# A nanobody against an Enterococcus DUF5839 protein

The starting design was a 120-residue nanobody that lay with its CDR3 along a strand of the target, a DUF5839 family protein from Enterococcus, while CDR1 and CDR2 faced a helix.

Target sequence: NLTNHKIQKNELLNKLYPENAIKAHFGDANHMYSWFIPKRFRGKINAGDQVKVLNRNSTDVVMITDIYVEDEDIIKYMKPVIKLVNKNKGTRGAS

Starting nanobody: QVQLQESGGGLVQAGGSLRLSCAASGSTDSISFYGWYRQAPGKQRELVAHSFMDGSTSYADSVKGRFTISRDNAKNTVYLQMNSLKPEDTAVYYCNARTGPDWFPLTDYWGQGTQVTVSS

Folding the sequences together gives this model.
């Protein structure tokens, strides 16, 4: 019963927010890279947002240009978004 | 930097065979895996096949049993052998390479595409 409710909720979330990947860039760079969106962040990320990712042994902030649906066979080779950046940091009146 | 060049497309009758090639140049040691994609007029690009570094492959259901992806690492070339071709296989076929070491995110590179036309 509880298990069925949880499964149904997850299925609805995937239907509403099927995008499972981002394209983003570091700093002012034009070259784009891809990361996957962990389930806990589904529906919480939009183009124009900043998120934290790993870069070797440190974290970096990247600027999201696109969110999209990536092939699941590719997802297993991708690195995750690790943390959302507070939208109020560095900006005022952010929507 | 990776450059990809497809070749081998053309016109073929239904039931026929065609072999596509994709030559990779540049920083080819950084390639994590290759893929073939296709796009028919008015349709979205779709996956055809992947070739992963561990030697495993995957295929779209619509091509399983008819298409085979393979590669020749000495030539930095990936192939798509297409057998039992059908008119619905008509599309521009694109080679894709995804690059990035294990500790770094993926980025991808695309070839310019090669046209495959299957006549009935």
């Amino acid at each position: 019963n509880l298990t069925n409710h949880k499964i149904q909720k997850n299925e609805l979330l995937n239907k509403l927010y099927p995008e499972n990947a981002i394209k983003a860039h570091f700093g002012d760079a034009n070259h784009m890279y891809s990361w996957f969106i962990p389930k806990r962040f589904r529906g919480k990320i939009n183009a124009g947002d900043q998120v934290k990712v790993l870069n070797r042994n440190s974290t970096d902030v990247v600027m999201i240009t696109d969110i999209y649906v990536e092939d699941e066979d590719i997802i297993k080779y991708m690195k995750p978004v690790i943390k959302l950046v507070n939208k109020n940091k560095g900006t005022r009146g952010a929507s | 930097q990776v450059q990809l060049q497809e070749s081998g497309g053309g016109l073929v009758q239904a039931g026929g065979s065609l072999r596509l090639s994709c030559a990779a140049s540049g920083s080819t040691d950084s390639i994590s895996f290759y893929g073939w994609y296709r796009q028919a007029p008015g349709k979205q690009r779709e996956l055809v096949a992947h070739s992963f570094m561990d030697g495993s492959t995957s295929y779209a259901d619509s091509v399983k049993g008819r298409f085979t992806i393979s590669r020749d690492n000495a030539k930095n070339t990936v192939y798509l052998q297409m057998n039992s071709l059908k008119p619905e296989d008509t599309a521009v076929y694109y080679c894709n390479a995804r690059t990035g070491p294990d500790w770094f995110p993926l980025t991808d590179y695309w070839g310019q595409g090669t046209q495959v036309t299957v006549s009935s």

In CDR3, L106 formed a backbone hydrogen bond with target S34, P105 rested on target Y33 and W35, and T107 hydrogen-bonded to target H31 and M32. R98 made a salt bridge with target E70. The nanobody's F33, H50 and F52 covered the area around target D71, D73, I74 and Y77. Residues are numbered sequentially along each chain, without an antibody numbering scheme.

Every structure and binding effect here was computed from a structure prediction model's assessment of the interface, and none was measured. Each variant was a mutated copy of the template, the best nanobody so far, and was compared with it.

## CDR3 along the target strand

R98S/W103L/P105I/D108S had a strongly negative predicted effect. The model could not place this variant reliably, so its contacts are unknown. It gave up the arginine that paired with target E70 and the rings that lay against target R56, Y33 and W35, and any of these losses could have contributed.

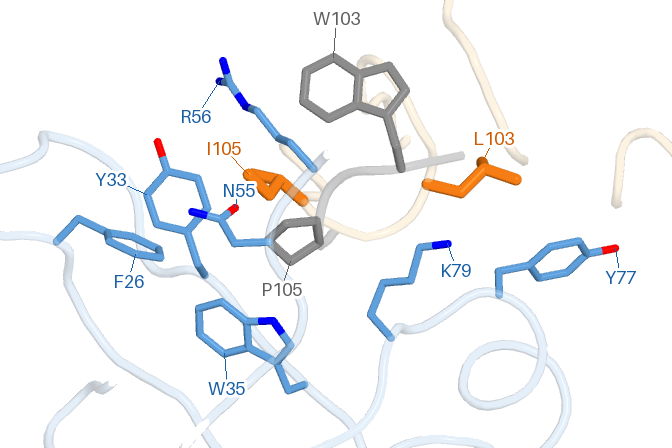
P105I and W103L near target Y33, W35 and R56, with old side chains in gray, new ones in orange and target residues in blue. Only one of the repeated predictions is pictured each time, with dashes for its possible hydrogen bonds; the text goes by what most predictions agree on, which may be fewer bonds.

With D102P/W103D/L106F, predicted affinity was higher, and this variant became the template. F106 kept the backbone bond to target S34 and, in place of leucine's contact with target Y77, packed against target S34, I74 and M78. Positions 102 and 103 loosened their hold, while the nanobody's F104 moved from target Y33 to R56. A larger hydrophobic group between strand and helix is a plausible explanation, though the three mutations were not separated.

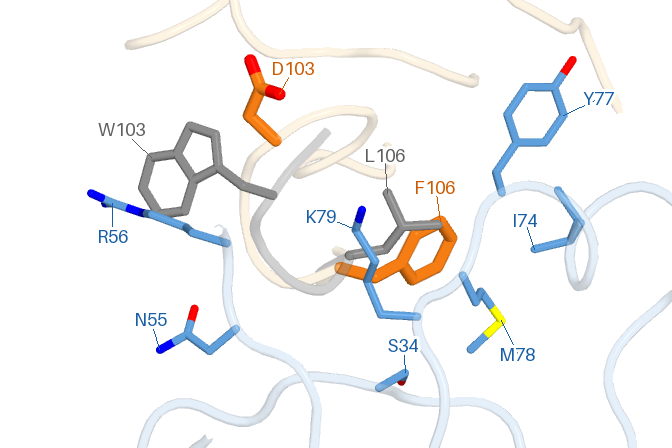
L106F and W103D with target S34, R56, I74 and M78.

F33L/R98N/P102T/P105E lowered predicted affinity sharply and left no dependable binding geometry. Asparagine could not replace the charge that R98 offered target E70. Glutamate at 105 also put a charge where proline had nestled among target F26, Y33 and W35, probably a poor match for those aromatic rings.

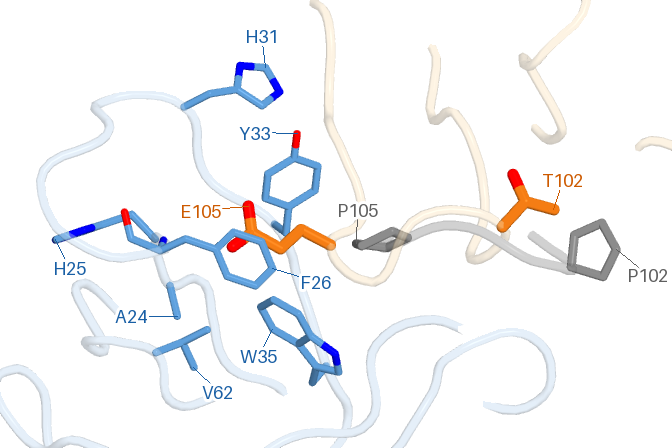
P105E and P102T, laid onto the earlier design's pose, with target F26, Y33 and W35.

## The helix face and the neighboring CDR3 loop

The predicted effect of F33V/M53V/S58K/G100A was positive, and all four mutations were carried forward. Position 58 had no stable contact in the template, but lysine there formed salt bridges with target D71 and D73. V33 touched target I74 as well as Y77, V53 and A100 grazed that tyrosine, and the nanobody's S32 and F106 now packed against it too. Charge pairing and a snugger fit around the helix may both have helped.

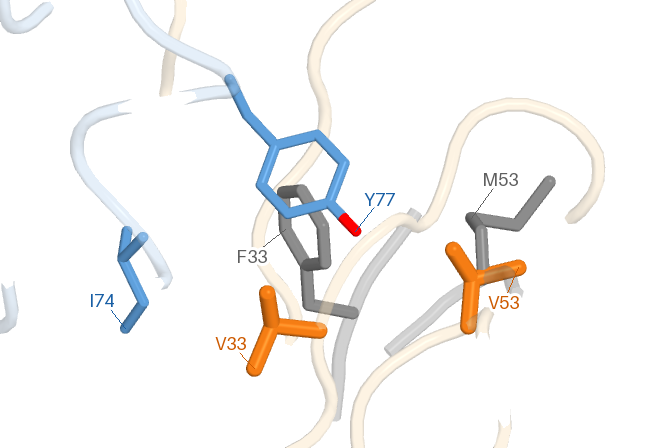
F33V and M53V beside target I74 and Y77.

Predicted affinity fell steeply for V53G/P101Y/F104M/F106P, whose placement on the target was uncertain. Proline has no backbone NH to donate and fits poorly within a strand, so it may have disturbed the pairing with target S34. It also removed the ring that had reached target I74, Y77 and M78.

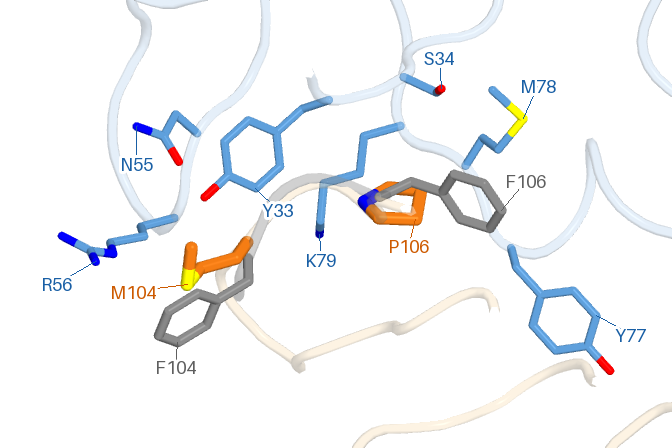
F106P and F104M with target S34, R56, Y77 and M78.

V33L/A100Y/F104W/F106S gave lower predicted affinity. S106 preserved the backbone bond to target S34 but lost all of phenylalanine's packing, and the nanobody's L33 and S32 lost contact with target Y77. Y100 did reach target I74 and Y77, and the backbones of W104 and P101 bonded to target K79. These gains apparently could not make up for the lost packing.

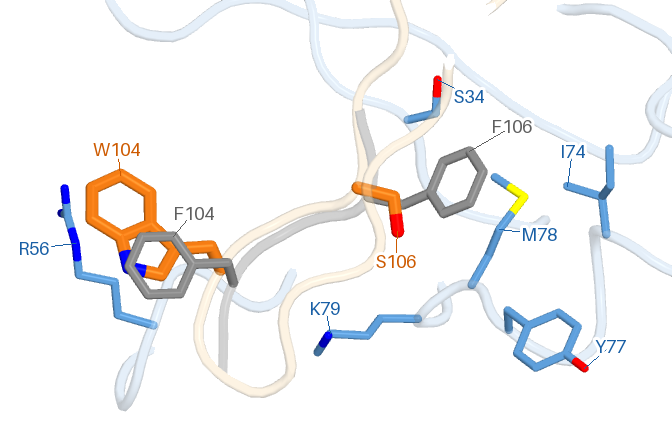
F106S and F104W with target S34, R56, I74, M78 and K79.

## The patch around target H31, Y33 and W35

On its own, P105L had a negative predicted effect. Leucine still touched target F26 and Y33, but exchanged target W35 for N55. Since both side chains are nonpolar, the difference suggests that proline's compact ring, or the restraint it puts on the backbone, suited this site.

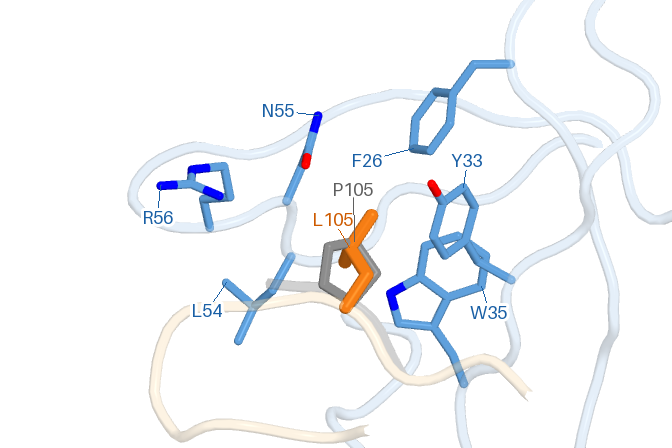
P105L among target F26, Y33, W35 and N55.

T107L brought a large drop in predicted affinity. Threonine had hydrogen-bonded to target H31 and the backbone of target M32 while packing against H31 and Y33. Leucine, which has no hydroxyl, retained only the Y33 contact. New contacts between the nanobody's D103 and target R56, including a backbone hydrogen bond, did not compensate.

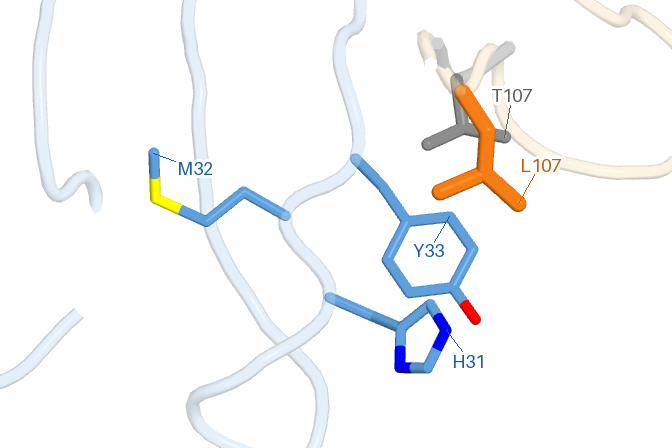
T107L beside target H31, M32 and Y33.

For V33M/F52W/P105I, the predicted effect was heavily negative, and no trustworthy complex emerged. The variant enlarged two side chains facing the helix at target D73, I74 and Y77, and replaced the proline at 105. Crowding and altered loop shape are both possible causes.

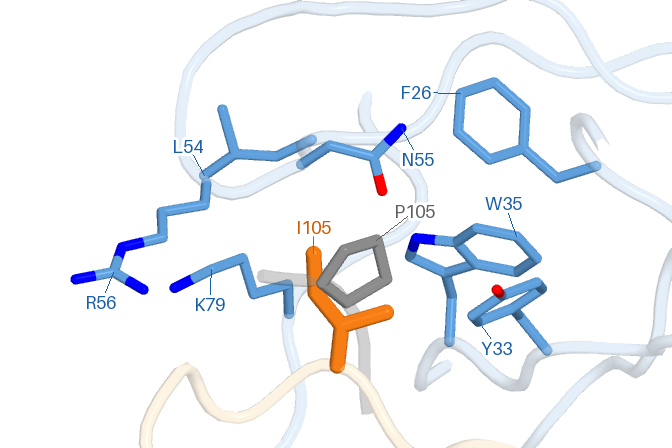
P105I near target F26, Y33 and W35.

Predicted affinity was much lower with T107I. Isoleucine branches like threonine and kept the packing against target H31 and Y33, yet both hydrogen bonds disappeared, and the nanobody's P105 slipped off target F26. Together with the leucine result, this points to the hydroxyl as the feature that mattered at 107.

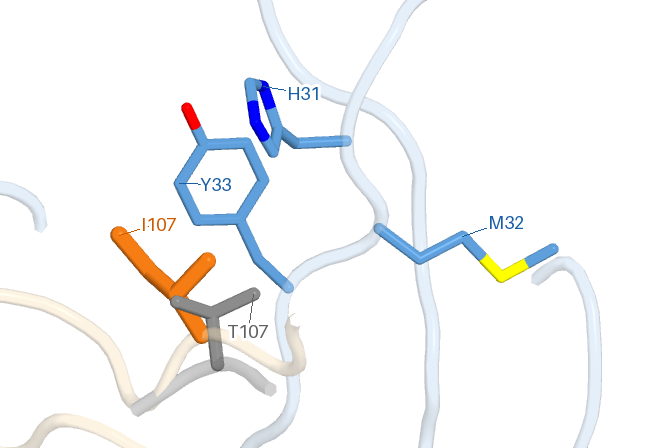
T107I beside target H31, M32 and Y33.

P105V/T107W/D108Q also had a large negative predicted effect. The model settled on no reliable arrangement, so only the old contacts offer clues. Both the proline on the aromatic patch and the hydroxyl beside target H31 were gone, while D108 had only brushed target K23 and H31.

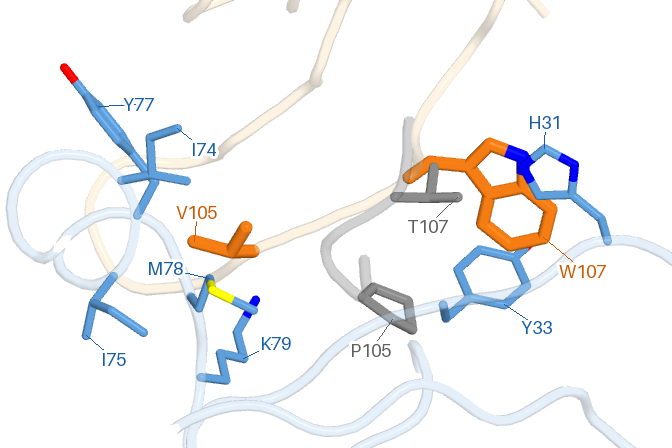
P105V and T107W, laid onto the earlier design's pose, with target H31, Y33 and Y77.

## Around target R56 and Y77

F104L raised predicted affinity and entered the template. Phenylalanine had packed against target R56, whereas leucine only skimmed target R56 and K79. Next door, the nanobody's P105 gained a contact with target N55. The smaller side chain may have let the loop settle, but the contacts do not clearly explain the gain.

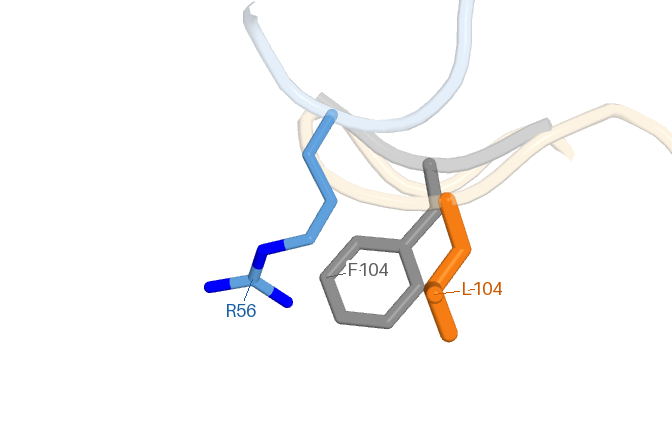
F104L next to target R56.

A100Y/P102A/F106Y left predicted affinity about the same, so the template stayed. Y106 reproduced phenylalanine's contacts, suggesting room for an added hydroxyl. Y100 packed against target R56 and K79 and made a backbone hydrogen bond to R56, while position 102 lost its bond to K79. In CDR2, F52, V53 and K58 each shed a packing contact, so gains and losses may have canceled.

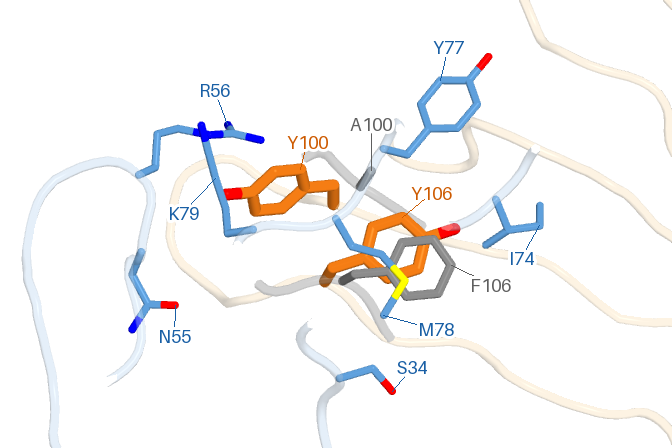
F106Y and A100Y with target R56, I74, Y77, M78 and K79.

The predicted effect of S32V was positive, and the template took on the valine. Both residues packed against target Y77, and the only other change was that the nanobody's K58 stopped packing on target D71. The contacts therefore say little, although valine's nonpolar surface may be a better partner for the tyrosine ring.

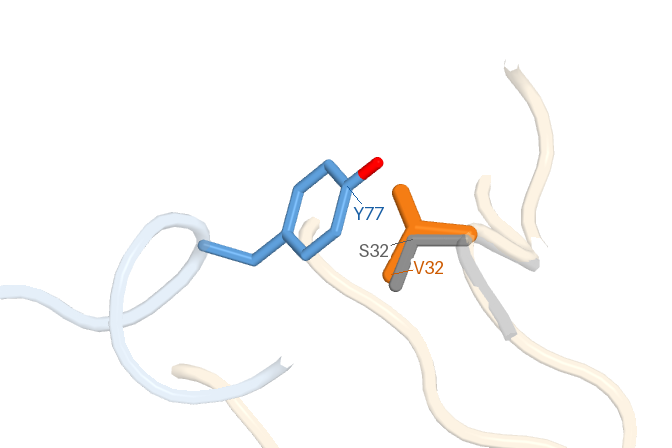
S32V against target Y77.

## The flanks of CDR3 and the helix edge

R98N/D103Y/L104Q/P105M produced far lower predicted affinity. N98 lost the salt bridge to target E70 and kept only a glancing contact with target I74. Y103 gained a backbone hydrogen bond to target R56, Q104 stayed peripheral, and M105 retained proline's aromatic partners while adding target N55. The missing salt bridge and the loss of proline's rigidity are both reasonable suspects.

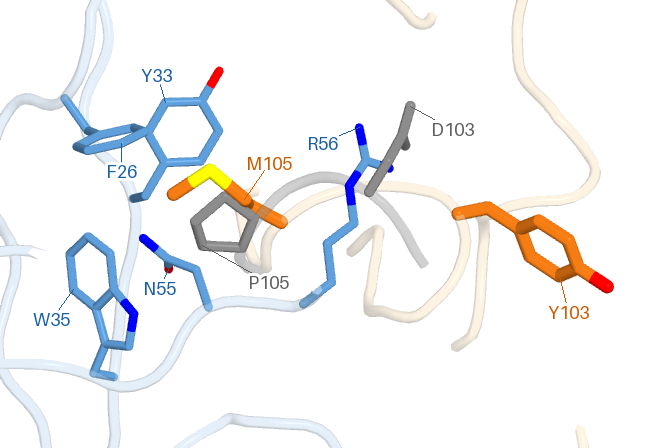
P105M and D103Y with target F26, Y33, W35, N55 and R56.

Predicted affinity rose with S56L/T99V/A100F/D108E, making it the new template. The longer E108 formed a salt bridge with target K23, which aspartate had hardly reached, and its backbone bonded to target H31. F100 packed against target R56 and K79, and the backbones of F100 and P101 both bonded to R56. The nanobody's L56 added a contact with target D73, while V99 had no lasting partner. The interface broadened, but no single mutation can be credited.

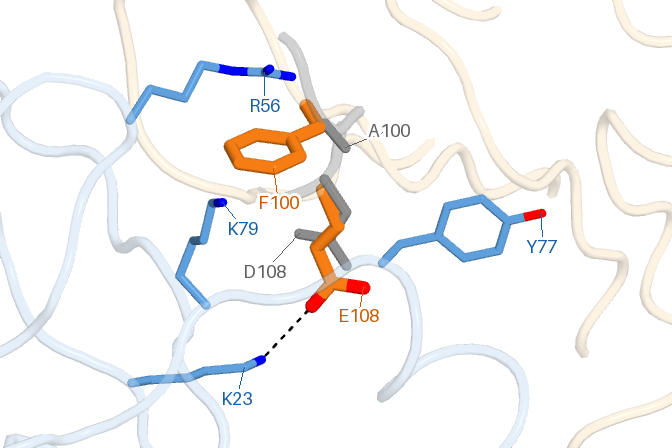
A100F and D108E with target K23, R56 and K79.

F106V had a markedly negative predicted effect. Valine kept the backbone bond to target S34 and touched target Y77 and M78, but no longer reached I74. The nanobody's F100 shifted toward target Y77, losing its bond to R56 and its packing on K79, and V53 came away from Y77. The large ring at 106 therefore seemed to support its neighbors as well as fill space.

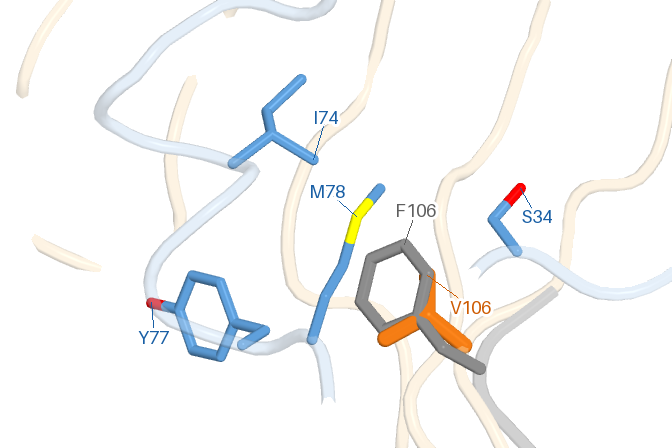
F106V with target S34, I74, Y77 and M78.

## What the target wants from a binder

The best design overall was the template that emerged from S56L/T99V/A100F/D108E. Its predicted affinity was far higher than that of the starting nanobody, and its interface was modeled with confidence.

Its sequence: QVQLQESGGGLVQAGGSLRLSCAASGSTDSIVVYGWYRQAPGKQRELVAHSFVDGLTKYADSVKGRFTISRDNAKNTVYLQMNSLKPEDTAVYYCNARVFPPDLPFTEYWGQGTQVTVSS

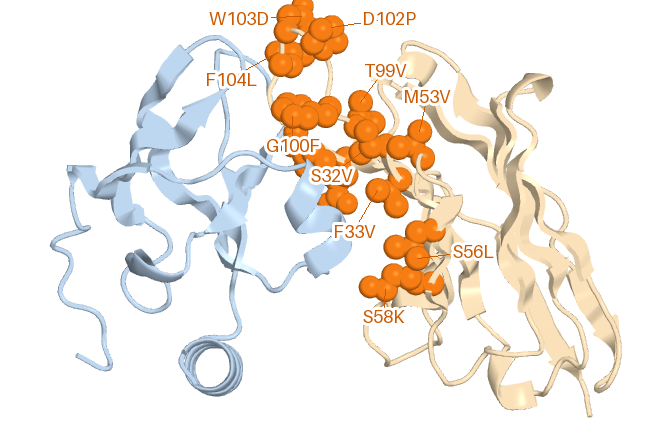
The whole final complex, with the target in pale blue, the nanobody in pale orange and side chains that differ from the start as orange spheres.

The predictions favor a CDR3 anchored by positions 105 to 107, where single mutations gave the clearest evidence. They favor proline at 105 against target F26, Y33 and W35. Position 106 did best with an aromatic ring, phenylalanine or possibly tyrosine, covering target I74, Y77 and M78 while its backbone paired with target S34. At 107, they favor threonine, with its hydrogen bonds to target H31 and M32.

Around that core, the predictions support valine at 32 against target Y77 and leucine over phenylalanine at 104. They also lean toward complementary charges on the nanobody: R98 for target E70, K58 for target D71 and D73, and E108 for target K23. Those three, like F100 against target R56 and K79 and the valines at 33 and 53, were only ever changed alongside other mutations, so their individual contributions are less certain.

The changes to avoid, by these predictions, are replacing P105, shrinking the side chain at 106, putting a purely hydrophobic residue at 107 and, more tentatively, removing the positive charge at 98.